The target is SycN, a chaperone from Yersinia enterocolitica: MSWIEPIISHFCQDLGVPTSSPLSPLIQLEMAQSGTLQLEQHGATLTLWLARSLAWHRCEDAMVKALTLTAAQKSGTLPLRAGWLGESQLVLFVSLDERSLTLPLLHQAFEQLLRLQQEVLAP

The starting design is an 89-residue minibinder: MKIKEKKIKDLESLQELMDSGGSILIVDDDEDANILVSRKKDGTYKVILVVNSDKEKPKIEFIKNAKELEKALEEVGVKISNVTVYKFN

Here is the predicted structure of the unmutated complex.
Amino acid sequence: MSWIEPIISHFCQDLGVPTSSPLSPLIQLEMAQSGTLQLEQHGATLTLWLARSLAWHRCEDAMVKALTLTAAQKSGTLPLRAGWLGESQLVLFVSLDERSLTLPLLHQAFEQLLRLQQEVLAP
Amino acid sequence: MKIKEKKIKDLESLQELMDSGGSILIVDDDEDANILVSRKKDGTYKVILVVNSDKEKPKIEFIKNAKELEKALEEVGVKISNVTVYKFN
């Protein structure tokens, strides 16, 4: 079905997560400190999103900071976006064109999402 | 979770999207603008506006409907015909 499935499978293996064939169009990975990473295939797009629940008192400031950090496009970075799910979940995401997807690009996207989350939550 | 990209053609469709539950993110890359809209229990909306972050502080506003949202966006130079909208469910 999708020629990018070997790339996604290899990425999951690099993270130590077993995969099955065929891959689900939605893959979910739980991480101890960073929350939930999901990879979703839809059309010609692969979207990565990283969701993390925050303590109530941190939610507004974190969302304002996330919107600020993602408002302007920076040269050399992927176009990361920020959103909100439910009452307490900070969502960071990026959409990748499957036509240009590579394993290094997928790792780059994940690493940039993690670094953005760390920056949003830094004191 | 589902993140769906939406296009807005008029105030009625914007109002429907605002009422469908969850939050929406409005992005205008030309204005370097990120706006998050969340519906409150009382039927009004909390709006976090980040526009031109080098020169202006983020704003938090409370509005009643899509018409007030469009007005708030226009005051910061954002037209709903030019934006990308993401829906979080």

The binder's strands cover a helical stretch of SycN (E60, M63, V64, L67, T70, A71) and a neighboring sheet (W49, R81, G83, W84, F93). All structures and binding outcomes here come from computational prediction, not experiment. Each mutant is made from the best design so far, called the template, and all mutations are in the binder.

## Mutant 1: D32E, N34H

Binder D32 rests on target A72, while N34 hydrogen-bonds to target T70 and the backbones of L67 and T70. The pair is predicted to be harmful. E32 has no stable partner, and H34 keeps only a contact with target A71. Losing the amide's hydrogen bonds is a likely cost, though neither mutation is tested alone.

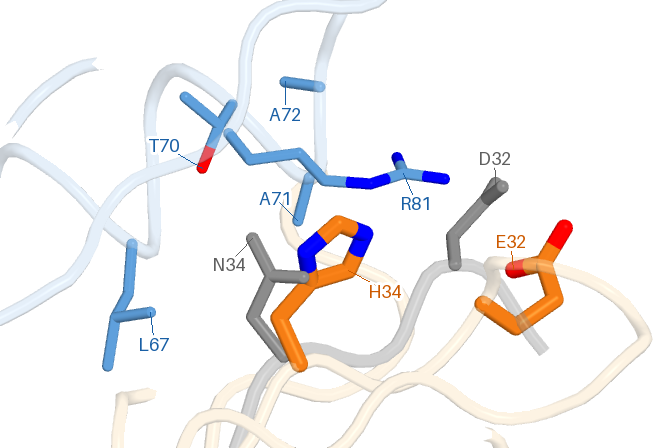
N34H and D32E, with old side chains gray and new ones orange, beside target L67, T70, A71 and A72 in blue. These views use one predicted model apiece and draw its polar contacts as dashes; only those that persist from model to model count as bonds in the text.

## Mutant 2: K46R, Y86F

Binder K46 pairs with target E60, and Y86 lies against target F93. The ranking hardly moves, so the template stays. R46 keeps the salt bridge, and F86 touches target R81 as well as F93, suggesting that the hydroxyl is dispensable.

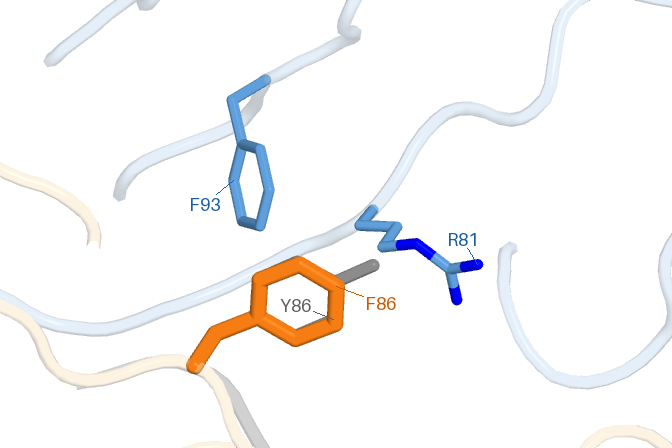
Y86F with target R81 and F93.

## Mutant 3: M1G, E56L

Binder M1 covers target W49, L85 and V91; E56 has no lasting contact. The modelled interface improves, and this becomes the template. G1's backbone hydrogen-bonds to target E40, and binder K2 settles on target W49. A more flexible terminus may explain the gain, although L56, still without a partner, could contribute.

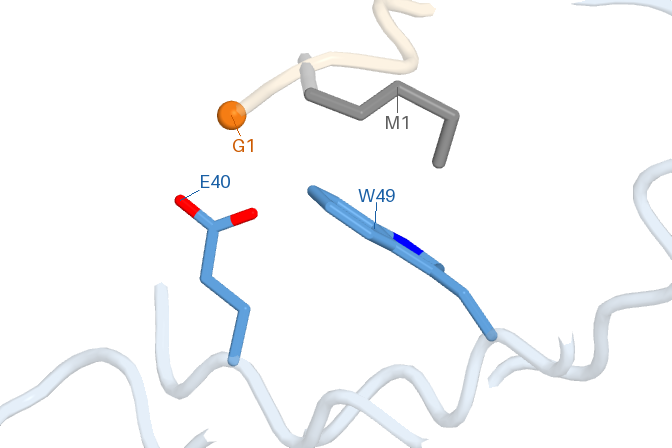
M1G near target E40 and W49, with the old binder overlaid on the new pose.

## Mutant 4: G1Y, S23E

Binder G1 bonds to target E40, and S23 grazes target W84. This mutant ranks lower. Y1 spreads over the target sheet and bonds to Q38, while E23 meets W84. However, binder K2 leaves target W49 and binder L25 leaves target F93, so the added bulk may disturb existing packing.

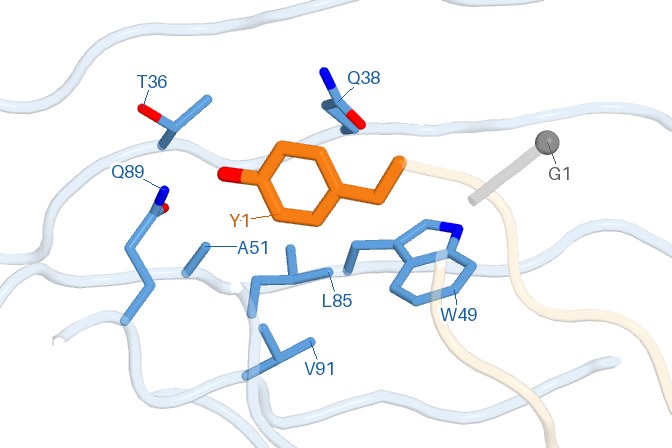
G1Y near target Q38, W49, L85 and V91, with the old binder overlaid on the new pose.

## Mutant 5: G1M, F88L

Binder G1 holds target E40, while F88 sits on target G83, W84 and F93. Together, the mutations are expected to reduce affinity. M1 regains its original contacts but loses E40, and L88 reaches only target G83 and V91. Either the lost bond or the lost aromatic packing could be responsible.

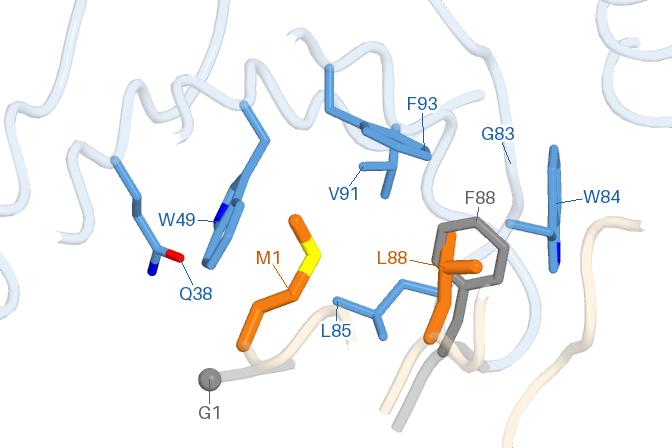
F88L and G1M with target W49, G83, W84, V91 and F93.

## Mutant 6: K2S, K4R

In the binder's first strand, K2 leans on target W49 and L85, and K4 has no regular partner. The change is predicted to be slightly helpful and is carried forward. R4 forms a salt bridge with target E40 and a hydrogen bond with H42. Its guanidinium, able to engage both, probably outweighs S2's sparse contact and the loss of G1's bond.

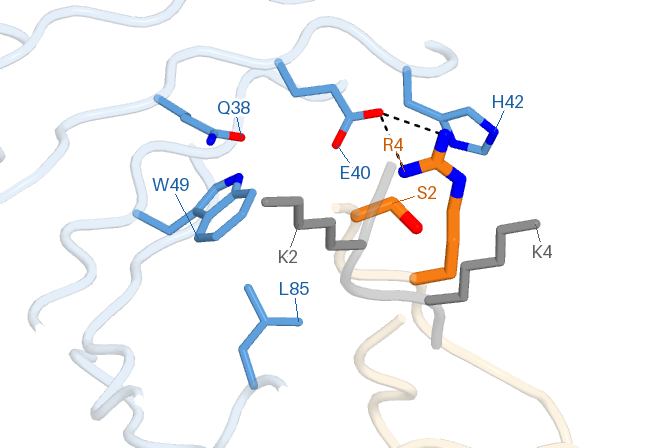
K2S and K4R with target E40, H42, W49 and L85.

## Mutant 7: D32N, S38M

Binder D32 touches target A72, whereas S38 makes no consistent contact. The mutations are predicted to be harmless, but the template stays. N32 keeps A72, and M38 reaches target M63 and W84. Binder N52 loses A72, possibly offsetting the new hydrophobic packing.

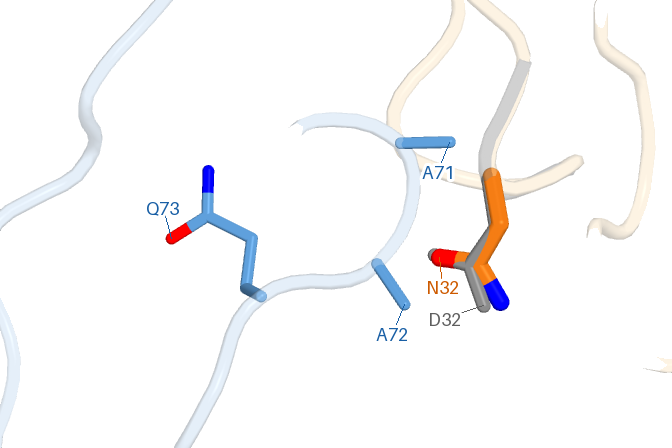
D32N with target A71, A72 and Q73.

## Mutant 8: G1Y, N52F

Binder G1 now only skims the target, and N52 lies against target A71 and A72. The modelled interface deteriorates slightly. Y1 finds target W49, while F52 retains only A72. Nearby binder residues gain packing, so the contacts don't clearly explain the dip.

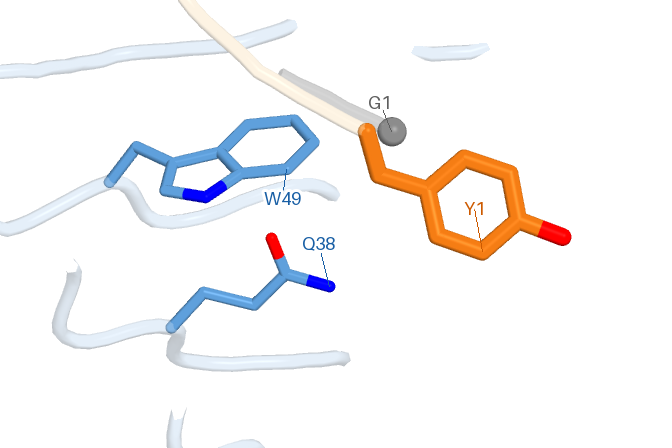
G1Y with target Q38 and W49.

## Mutant 9: G21K, D32N, S38M

Of these binder residues, only D32 has a steady partner, target A72. Predicted binding is essentially unchanged, and nothing is kept. M38 again meets target M63 and W84, but K21 and N32 engage nothing. Binder D29 loses its salt bridge to target R81, perhaps cancelling any gain.

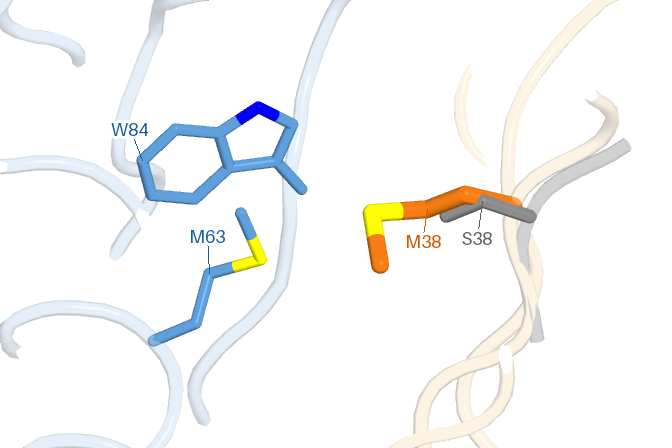
S38M with target M63 and W84.

## Mutant 10: S38M, P58V, F88I

Binder S38 is unengaged, P58 touches target V64, and F88 covers target G83, V91 and F93. The trio is predicted to boost binding and becomes the template. M38 contacts target M63 and W84, V58 keeps V64, and I88 trades V91 for target W49.

Since S38M brings no gain in earlier combinations, the other mutations may matter more. Valine and isoleucine both suit strands, and proline does so poorly, but no mutant separates their effects.

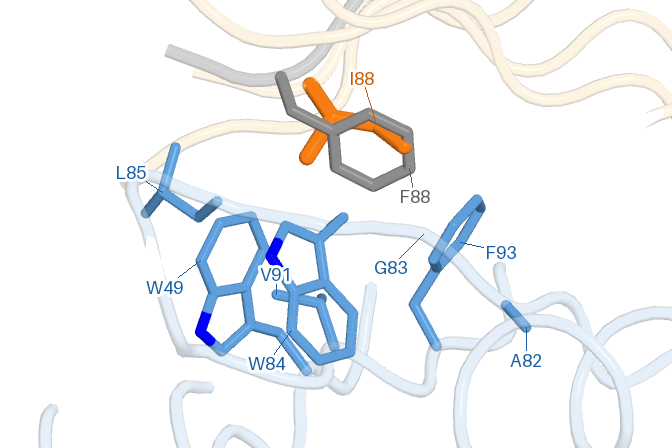
F88I with target W49, G83, V91 and F93.

## Mutant 11: V27E, L36M

Binder V27 rests on target R81, and L36 nestles among target M63, L67, G83 and W84. The mutant ranks level with the template, which stays. M36 keeps the same partners. E27 forms a salt bridge with R81 as binder D29 loses its own, apparently exchanging one ion pair for another.

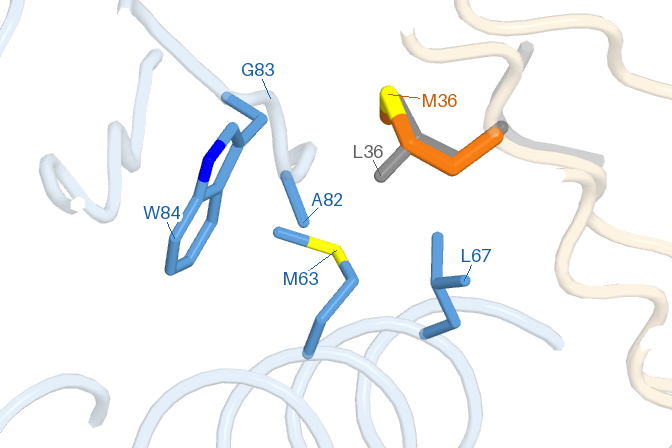
L36M with target M63, L67, G83 and W84.

## Mutant 12: D32N, N52D

Binder D32 contacts target A72, and N52 now hydrogen-bonds to the backbone of target T68. Expected affinity is about the same, leaving the template in place. N32 retains its contact, while D52 only brushes target A71 and A72, so the T68 bond seems to count for little.

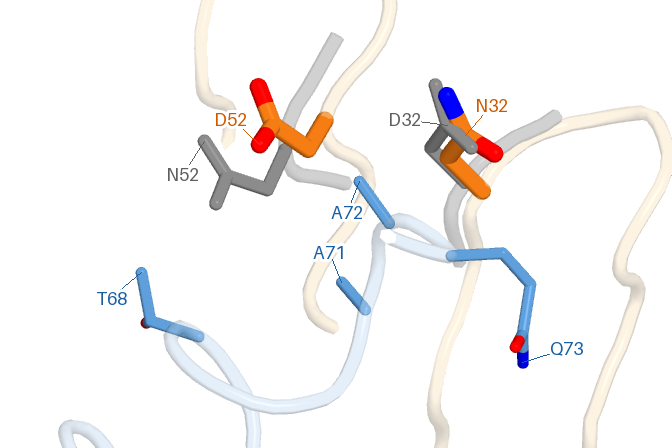
D32N and N52D with target T68, A71, A72 and Q73.

## Mutant 13: G1Y, S2V

Binder G1 bonds through its backbone to target Q38, and S2 lightly touches target E40 and W49. These mutations are predicted to diminish binding. Y1 keeps the bond and lies on target W49 and L85, but binder I88 loses W49 and binder I3 loses target T47. The ring may be competing with better-placed side chains, though V2 could share the blame.

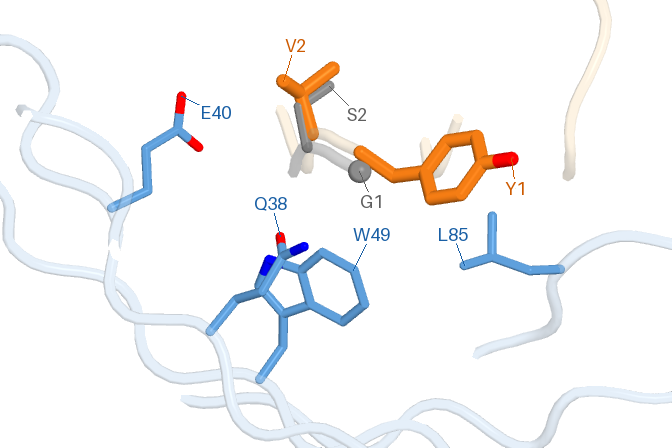
G1Y and S2V with target Q38, E40, W49 and L85.

## Mutant 14: D30E, L36S

Binder D30 sits in a loop without a stable partner, while L36 occupies the hydrophobic patch around target L67 and W84. The predicted effect is neutral, and the template is unchanged. E30 remains free. S36 still touches L67 and hydrogen-bonds to W84, which may compensate for its reduced packing.

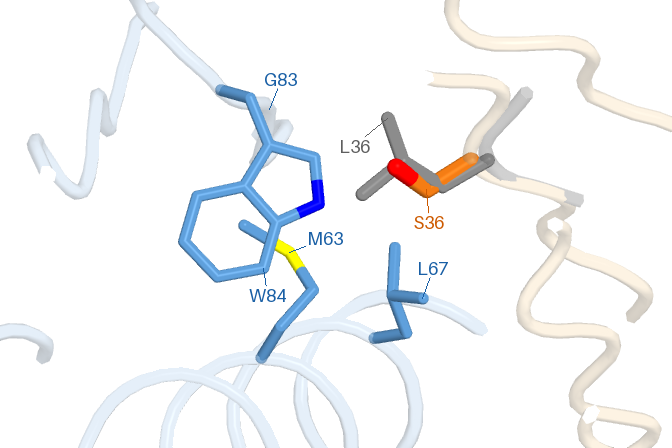
L36S with target M63, L67, G83 and W84.

## Mutant 15: L25D, N34F, Y86D

Binder L25 and Y86 cover target F93, L25 also touches target R81, and N34 bonds to target L67 and T70. The modelled interface deteriorates sharply. Both aspartates abandon F93 and pair with R81, which loses binder D29. F34 touches only target A71. Stripping packing from an aromatic ring and removing the amide's hydrogen bonds probably both contribute.

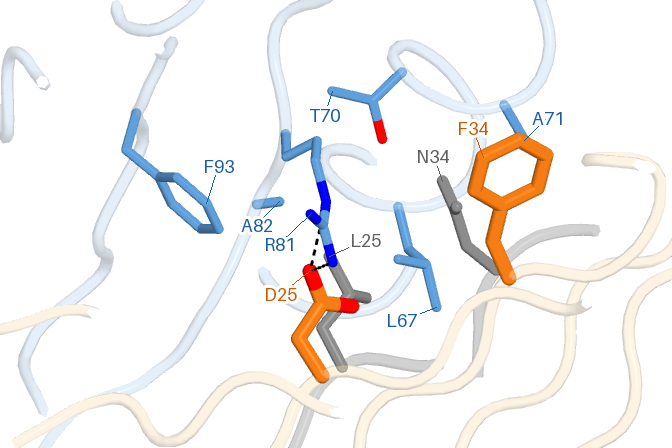
N34F and L25D with target L67, T70, A71, R81 and F93.

## The final design and what SycN favors

Mutant 10 is the best overall. It carries M1G, K2S, K4R, S38M, E56L, P58V and F88I, ranks far above the start, and has a confidently predicted interface.

Final sequence: GSIREKKIKDLESLQELMDSGGSILIVDDDEDANILVMRKKDGTYKVILVVNSDKLKVKIEFIKNAKELEKALEEVGVKISNVTVYKIN

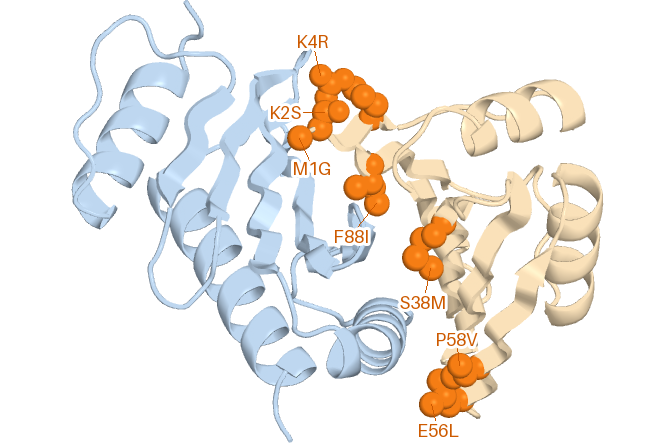
The final complex, with the target pale blue, the binder pale orange and mutated side chains as orange spheres.

The predictions favor a hydrophobic binder face with a few polar anchors. Binder I3, L25, Y86 and I88 cover the target sheet around F93, while binder L36, M38, I48, V50, L56 and V58 line the target helix. Among polar residues, the favored design has N34 bonding to that helix's backbone, R4 reaching target E40 and H42, a positive charge at position 46 for target E60, and one acid facing target R81.

Binder position 36 tolerates methionine or serine, 32 accepts asparagine, and 86 accepts phenylalanine. With the caveat that these mutations all come in combinations, the predictions argue against a bulky first residue, a ring in place of N34, and acids in place of the side chains covering target F93.